# Substitutions in an antibody Fv against MS1910

The target is UPF0352 protein MS1910, from Pasteurellaceae.

Target sequence: MAINSKYQDKQVDEILKDIIEVLEKHKAPVDLSLVVLGNMVTNLLTSSVGANQRTVLAQAFSDALLNSVKTKHH

Starting Fv, with heavy and light chains each numbered sequentially: VH: QVQLQESGPGLVKPSETLSLTCTVSGFFDDGTFFHWVRQAPGKGLEWLGVIHESGITYYNTPFTSRLTISVDTSKNQFSLKLSSVTAADTAVYYCARNELPDDAHWGQGTLVTVSS VL: EIVLTQSPDFQSVTPKEKVTITCRASQSVGKFLHWYQQKPDQSPKLLIKHASTLQSGIPSRFSGSGSGTDFTLTINSLEAEDAATYYCQQDYSSDTTFGQGTKLEIK

Computed backbone of the complex, before any changes:
Amino acid sequence: MAINSKYQDKQVDEILKDIIEVLEKHKAPVDLSLVVLGNMVTNLLTSSVGANQRTVLAQAFSDALLNSVKTKHH
Amino acid sequence: QVQLQESGPGLVKPSETLSLTCTVSGFFDDGTFFHWVRQAPGKGLEWLGVIHESGITYYNTPFTSRLTISVDTSKNQFSLKLSSVTAADTAVYYCARNELPDDAHWGQGTLVTVSS
Amino acid sequence: EIVLTQSPDFQSVTPKEKVTITCRASQSVGKFLHWYQQKPDQSPKLLIKHASTLQSGIPSRFSGSGSGTDFTLTINSLEAEDAATYYCQQDYSSDTTFGQGTKLEIK
Repeated sequence: MAINSKYQDKQVDEILKDIIEVLEKHKAPVDLSLVVLGNMVTNLLTSSVGANQRTVLAQAFSDALLNSVKTKHH
Repeated sequence: QVQLQESGPGLVKPSETLSLTCTVSGFFDDGTFFHWVRQAPGKGLEWLGVIHESGITYYNTPFTSRLTISVDTSKNQFSLKLSSVTAADTAVYYCARNELPDDAHWGQGTLVTVSS
Repeated sequence: EIVLTQSPDFQSVTPKEKVTITCRASQSVGKFLHWYQQKPDQSPKLLIKHASTLQSGIPSRFSGSGSGTDFTLTINSLEAEDAATYYCQQDYSSDTTFGQGTKLEIK
């Protein structure tokens, strides 16, 4: 499940495709891919988001991720 | 396009609860953060707290015992309750919507006076 | 608590002059320092985010600089419409704070 956004699914899918291609080019296994993606999320939040919104957004992101991997229908 | 309007009683008695609603027109479902900020007459700005559209909140530490912020997505509203008010809580109250990372959209503000 | 101290509190300025407003933080806020303009009976308006990034629609005569504890808002060639109160804000800490404000008036 994606975080709520004002952006269209098509724009998101285009960026996602490019990111996936980079991981595939480096032959990144799942554990390396998760390290990279986790660091990207952390760096984005710490460099661009103020502290109270950062903490709240990090919690919301984590909740959304957990929900997405547990269920596909609610 | 996005407009915010604060509403609620302009006069509140000491020791009672101040209650305000912010109604968001336009793209409520695209908003991620909602804030309350106040400004006492002739004074500077004071941030009260934030709520994420999911309901997760953070309150400015001095207000944690008195402040409740909530969101009602079915009504395109978020609200403020501040309990046990005194004259020091007299202020113009602003609601604001802050989209990550760039945009803050502010309401016009509403004066709340705490007086007997 | 991070206290932001602005200087000066008040300044009366002739049009077309350069104006400098400072904001000093009680501890480092990195680049998490933002500038707002507020005109009478209006809500605040964001001018500069992250110390130096000018917001869309804000005239280029406004600029910001600094990092850490010392920040400056500059208005090159002041215009009459710039009469307002200016606030700095930090969101480095979870308890976001504002400076006390700097009021600019036109002579």

All structures and changes in binding described here are predictions, not measurements.

## 1. Light T96D

Light T96D is predicted to be neutral. The threonine, in CDR-L3, hydrogen bonds to target N52, and aspartate does the same, while heavy D30 loses its contact with target K6. Either side chain can offer an oxygen to the asparagine amide, so the added charge seems to bring little. The starting sequence remains the parent.

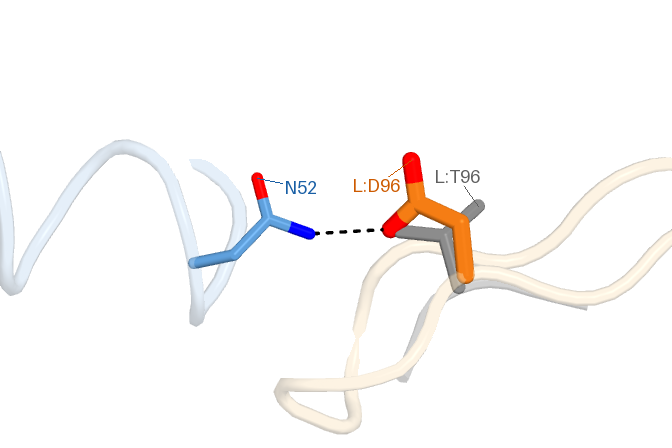
Light T96D beside target N52, with the old side chain in gray, the new one in orange and the target in blue. Here and below, any dashes link polar atoms that lie close in one sampled model; the text follows the consensus of the predictions, so the two can differ.

## 2. Light Y92F

Light Y92F ranks level with the parent sequence. This CDR-L3 ring only grazes target A51, with or without its hydroxyl, which suggests that the hydroxyl has no important job at the interface. The substitution is not kept.

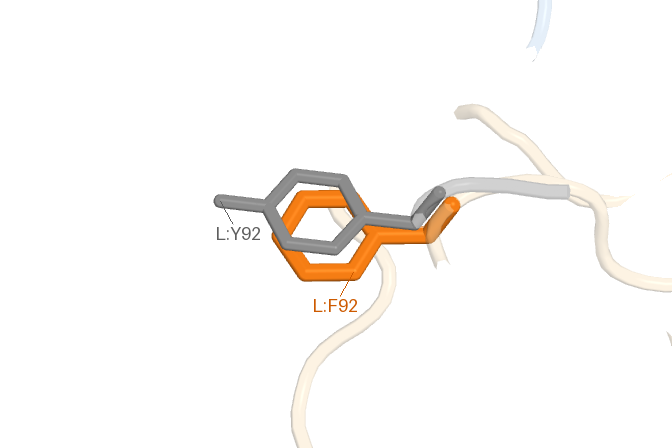
Light Y92F, with no target residue near enough to be drawn.

## 3. Heavy I56H

Heavy I56H is predicted to be beneficial. In CDR-H2, the isoleucine rests against V56 and Q59 on a target helix. Histidine keeps those contacts, extends to target A60 and hydrogen bonds to target D63. Elsewhere, a backbone hydrogen bond appears between heavy L100 and target K6.

The flat ring may cover the helix better than a branched side chain, although this mutant alone cannot separate shape from hydrogen bonding. It becomes the parent sequence.

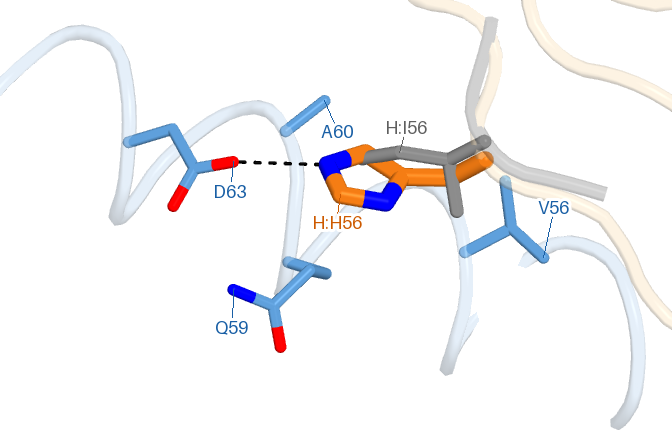
Heavy I56H with target V56, Q59, A60 and D63.

## 4. Light T96D

On the parent sequence carrying heavy H56, light T96D again leaves the ranking essentially unchanged. Aspartate preserves the hydrogen bond to target N52, and heavy H52 slips away from target A60. The two small polar side chains still look interchangeable, and threonine stays.

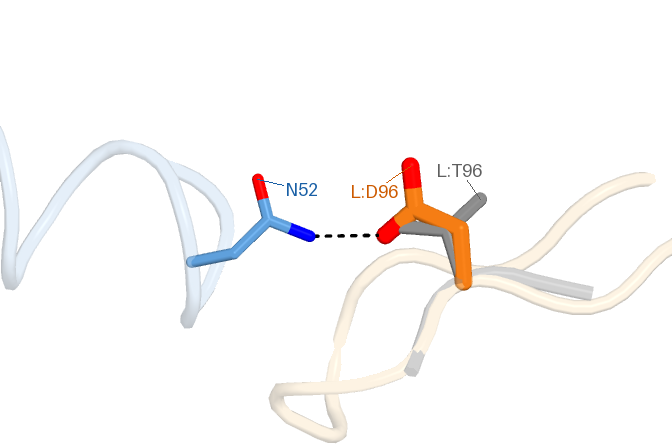
Light T96D next to target N52.

## 5. Heavy N98V

Heavy N98V ranks better than the parent sequence. The CDR-H3 asparagine hydrogen bonds to target Q53, whereas valine hardly reaches it. The new contacts lie in other loops: heavy D29 meets target S5, heavy D30 forms a backbone-to-backbone hydrogen bond with target N4, and heavy H52 settles against target L57. Light H50 loses its packing against target S48.

Valine's own contacts do not explain the gain. Its effect may be indirect, with a compact nonpolar side chain helping the neighboring loops to seat. The substitution is carried forward.

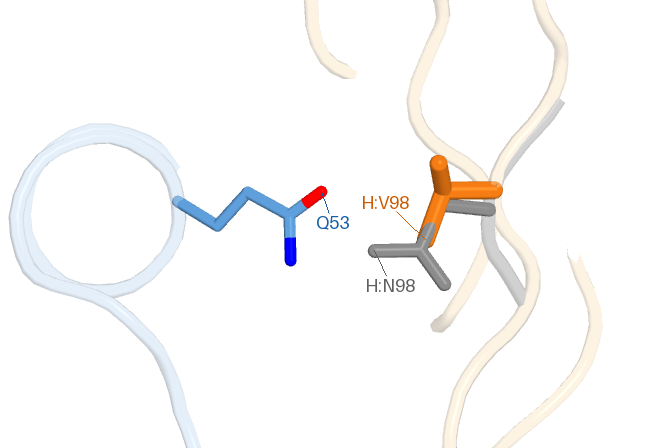
Heavy N98V with target Q53.

## 6. Light Y92W

The prediction for light Y92W is neutral. Even the larger indole only brushes target A51, and a hydrogen bond that appears between heavy H56 and target Q59 brings no evident advantage. Tyrosine, phenylalanine and tryptophan all fare alike, as might be expected at the rim of an interface. The parent sequence keeps tyrosine.

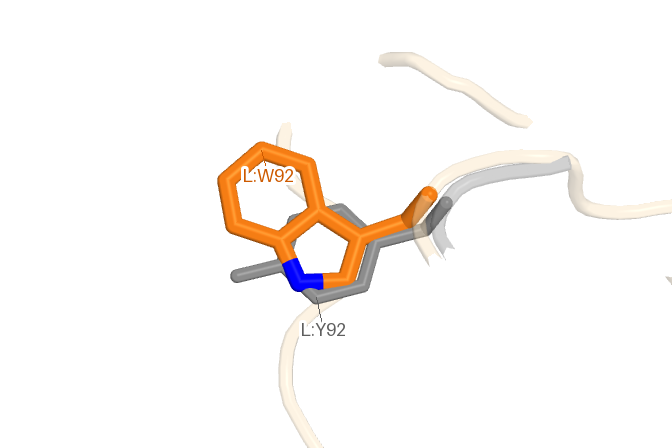
Light Y92W, with no target residue within drawing range.

## 7. Heavy S54D

Heavy S54D is predicted to be deleterious. The CDR-H2 serine makes only glancing contact with target A60, but aspartate places a negative charge near target D63. Heavy D29 also parts from target S5, heavy H52 from target L57, and heavy D30 loses its backbone bond to target N4. Repulsion between the carboxylates plausibly shifts this side of the interface. Serine is retained.

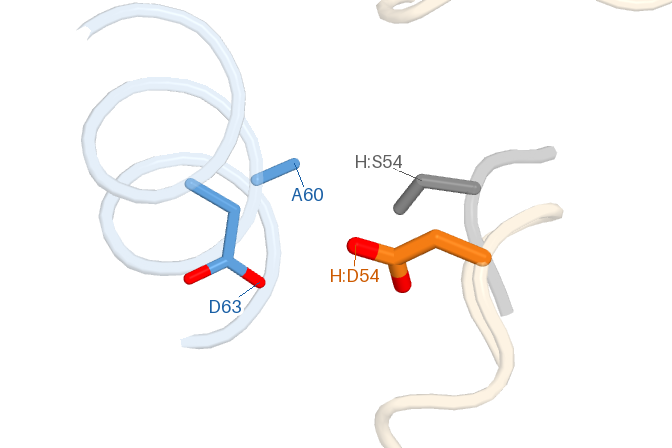
Heavy S54D with target A60 and D63.

## 8. Heavy D30F

Heavy D30F ranks far better than the parent sequence. The CDR-H1 aspartate touches target I3 and pairs its backbone with that of target N4. Phenylalanine preserves both interactions and also lies against target L57, A60 and F61, while neighboring heavy D29 gains contact with target N4.

Target I3, in a loop, and these helix residues together present a hydrophobic patch. A carboxylate is costly to bury there, whereas an aromatic ring can cover the patch and shield it from water, which likely accounts for the large gain. This mutant is the new parent sequence.

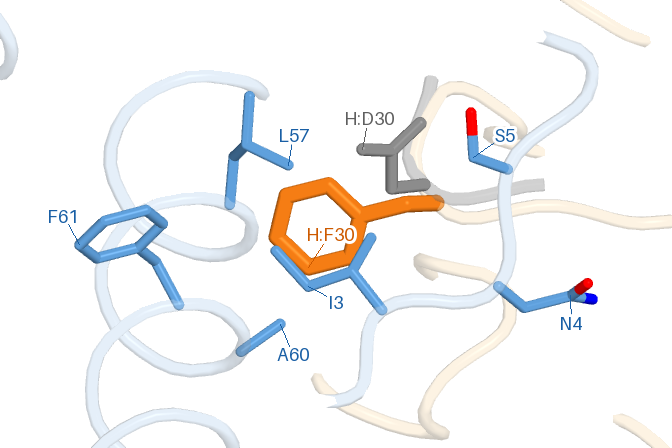
Heavy D30F with target I3, N4, S5, L57, A60 and F61.

## 9. Light S94H

Light S94H ranks about the same as the parent sequence. The backbone hydrogen bond from this CDR-L3 position to target N52 survives, and histidine adds packing against target A51 and a hydrogen bond to target T55. These additions may only repay the cost of ordering and desolvating the larger side chain. The substitution is not adopted.

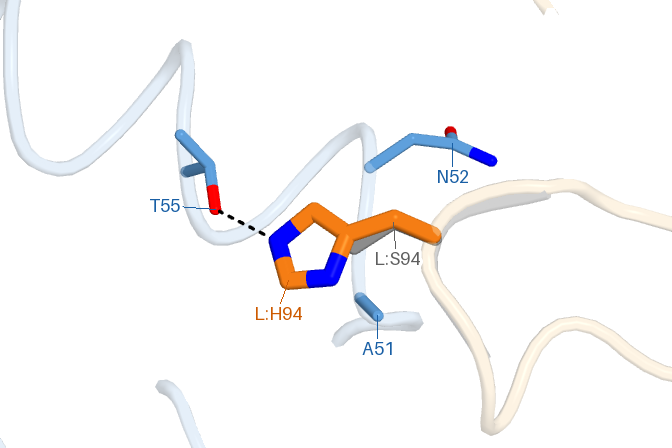
Light S94H with target A51, N52 and T55.

## 10. Heavy L100E

With heavy L100E, the design ranks worse. The CDR-H3 leucine makes a backbone hydrogen bond to target K6, while glutamate bonds to target Q53 instead. Target K6 picks up packing from heavy F27 and a salt bridge from heavy D102, light F32 reaches target S48, and heavy D29 leaves target N4.

The new interactions apparently do not make up for the lost ones, or for bringing a charge into the interface. Leucine stays.

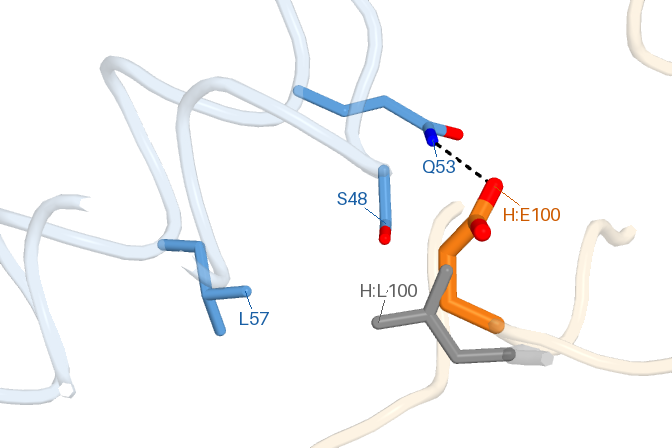
Heavy L100E with target S48, Q53 and L57.

## 11. Heavy H56F

Heavy H56F is predicted to be neutral. Phenylalanine gives up the histidine's hydrogen bonds to target Q59 and D63, but lies against target V56, Q59, A60 and D63. Since the two rings rank alike, the earlier advantage over isoleucine may owe more to covering this stretch of helix than to a particular hydrogen bond. Histidine remains in the parent sequence.

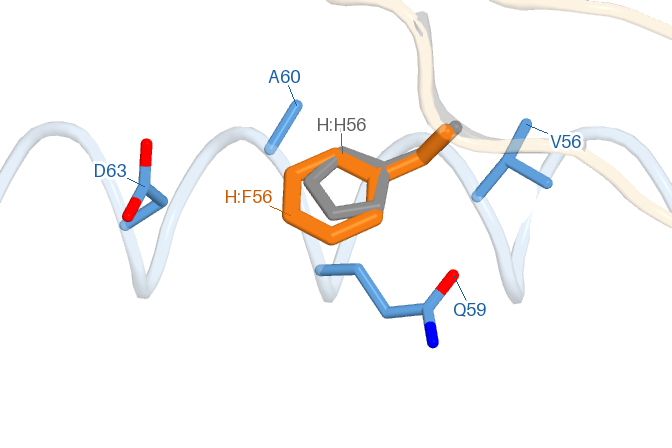
Heavy H56F with target V56, Q59, A60 and D63.

## 12. Heavy F33R

Heavy F33R is predicted to be strongly deleterious. The CDR-H1 phenylalanine sits across target Q53, V56 and L57. Arginine hydrogen bonds to target Q53 and still touches L57, but no longer covers V56. Heavy F28 and D29 both lose their hold on target N4, and heavy V50 separates from target N52.

A flexible, charged side chain is probably a poor match for this largely nonpolar surface, and the wider losses suggest that the ring also helps position its neighbors. Phenylalanine is kept.

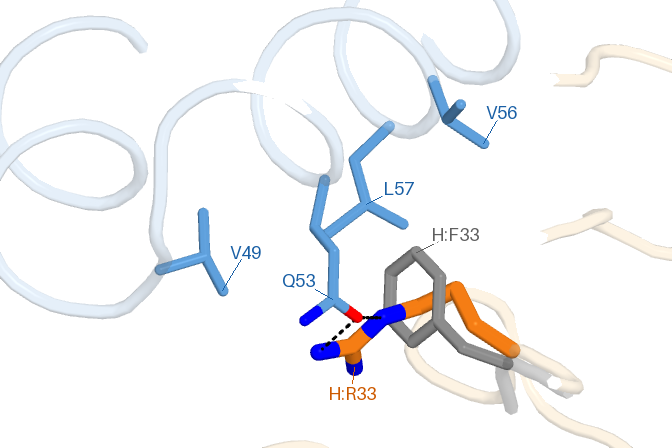
Heavy F33R with target V49, Q53, V56 and L57.

## 13. Light D91G

Light D91G ranks worse than the parent sequence. Glycine maintains the backbone pairing of this CDR-L3 position with target A51, but has no side chain to rest against target G50. Light F32 also loses contact with target V49, and light T96 its hydrogen bond to target N52. Removing the side chain may leave a gap and loosen the loop, so aspartate stays.

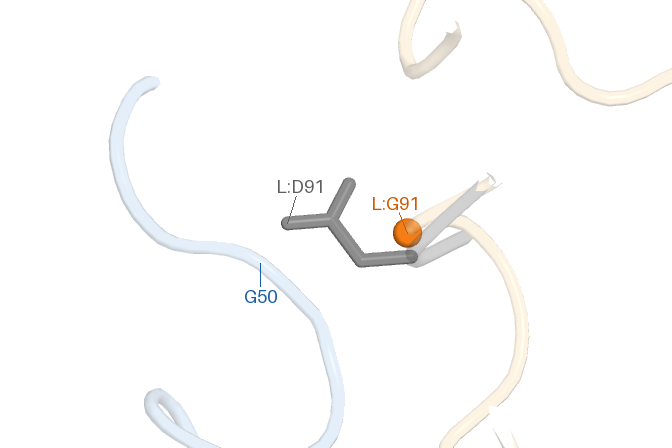
Light D91G with target G50.

## 14. Light S93I

The predicted effect of light S93I is deleterious. Serine, in CDR-L3, lies at the edge of contact with target A51 and N52, and isoleucine only skims A51. So small a difference does not explain the result, though a bulky, branched residue may suit the loop itself poorly. The parent sequence is unchanged.

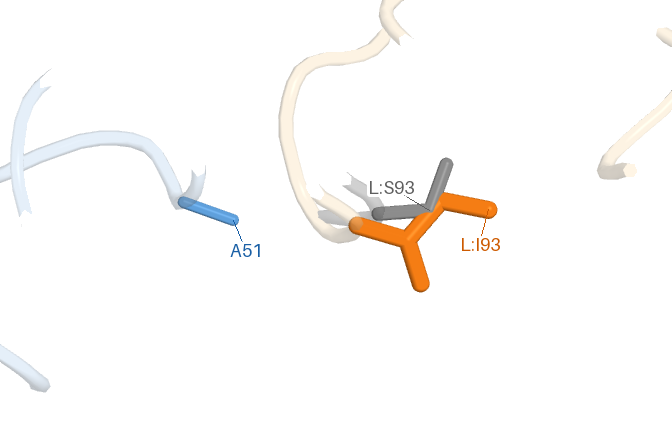
Light S93I with target A51.

## 15. Light H50S

Light H50S makes no appreciable difference to the ranking. In the parent sequence this CDR-L2 histidine scarcely meets target S48, and serine has no consistent target contact. Heavy D29 gains a hydrogen bond to the backbone of target K6. Light position 50 appears to contribute little in this background, and the substitution is not kept.

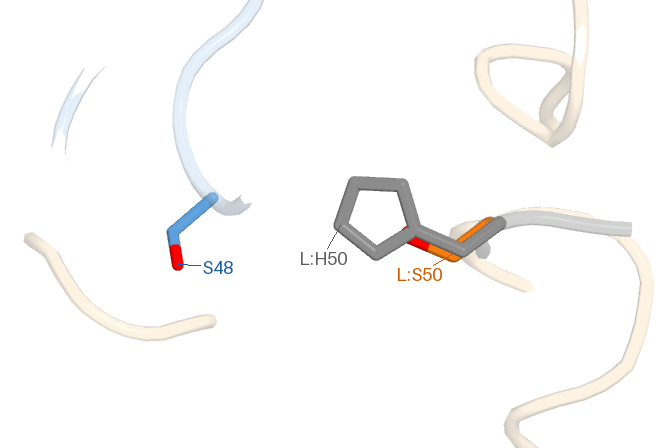
Light H50S with target S48.

## 16. Light T96D

With heavy F30, H56 and V98 in place, light T96D is once more predicted to be neutral. Both threonine and aspartate hydrogen bond to target N52, and no other contact changes. The agreement across different parents suggests that either is an adequate partner for the asparagine. Threonine is retained.

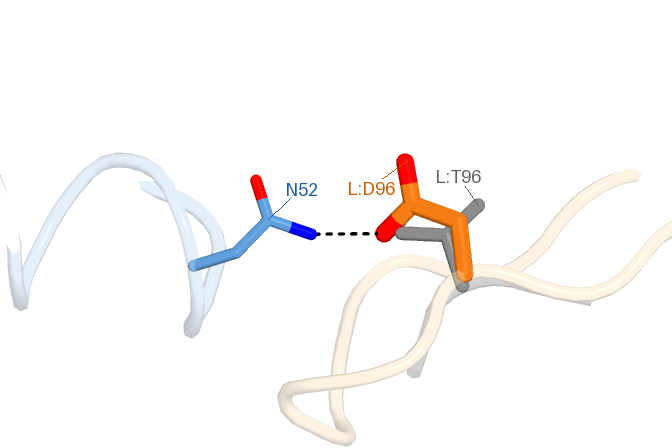
Light T96D alongside target N52.

## 17. Heavy D29Q

Heavy D29Q ranks worse. The CDR-H1 aspartate lies against target N4 and S5, while the longer glutamine touches N4 and K6. Heavy L100 gains contact with target V49, but the backbone hydrogen bond between heavy F28 and target N4 disappears, as does the salt bridge between heavy E99 and target K6. Glutamine may disturb the lysine's placement, and it also removes a nearby negative charge. The parent sequence keeps aspartate.

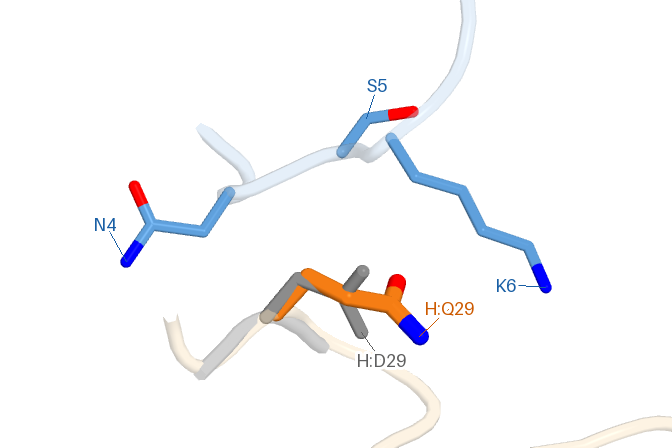
Heavy D29Q with target N4, S5 and K6.

## 18. Heavy F30P

Heavy F30P ranks far worse than the parent sequence. Proline touches target I3 but gives up L57, A60 and F61, along with the backbone pairing to target N4. Although heavy F27 now meets target N4, heavy F28 loses its bond to that residue, and heavy D29 leaves target N4 and S5.

Proline has no amide hydrogen and restricts the backbone, so it probably disrupts the pairing that both aspartate and phenylalanine support, besides uncovering the hydrophobic patch. The substitution is discarded.

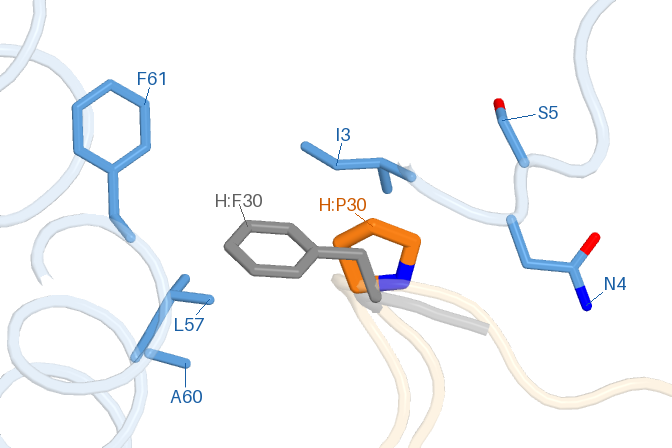
Heavy F30P with target I3, N4, S5, L57, A60 and F61.

## Final design

The best design carries heavy D30F+I56H+N98V with an unchanged light chain. It ranks far better than the starting Fv, and its interface is predicted with confidence.

Final sequence: VH: QVQLQESGPGLVKPSETLSLTCTVSGFFDFGTFFHWVRQAPGKGLEWLGVIHESGHTYYNTPFTSRLTISVDTSKNQFSLKLSSVTAADTAVYYCARVELPDDAHWGQGTLVTVSS VL: EIVLTQSPDFQSVTPKEKVTITCRASQSVGKFLHWYQQKPDQSPKLLIKHASTLQSGIPSRFSGSGSGTDFTLTINSLEAEDAATYYCQQDYSSDTTFGQGTKLEIK

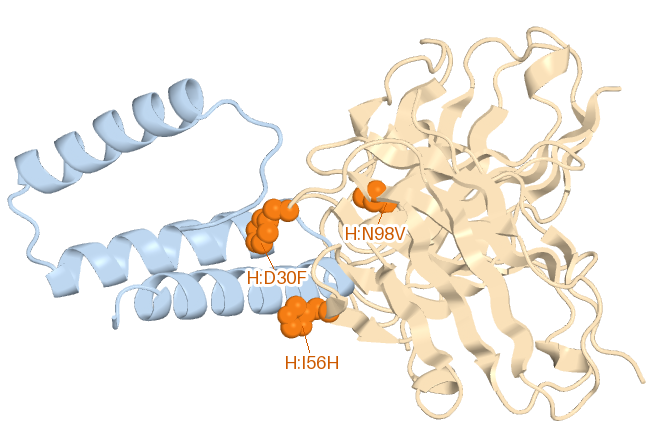
The whole final complex, with the target in pale blue, the binder in pale orange and the side chains of heavy D30F+I56H+N98V as orange spheres.

## What this target wants from a binder

The predictions chiefly favor rings laid along the target's helical surface. Phenylalanine at heavy 30 covers target I3, L57, A60 and F61, and phenylalanine at heavy 33 covers target Q53, V56 and L57. At heavy 56, histidine and phenylalanine serve about equally well in reaching target A60 and D63.

Around this core, the models favor residues that keep the loops seated. Heavy F28 and F30 make backbone bonds to target N4, with aspartate preferred to glutamine between them, and heavy E99 and L100 hold target K6. Valine is preferred to asparagine at heavy 98, probably for indirect reasons. In the light chain, D91 and S93 are worth keeping near target G50 to N52, while positions 50, 92, 94 and 96 tolerate the replacements tried without gain.

The predictions disfavor arginine at heavy 33, proline at heavy 30, aspartate at heavy 54 beside target D63, and glutamate at heavy 100. Extra hydrogen bonds alone are a poor guide to predicted binding here. The largest gain comes with covering nonpolar surface while leaving the backbone pairing intact.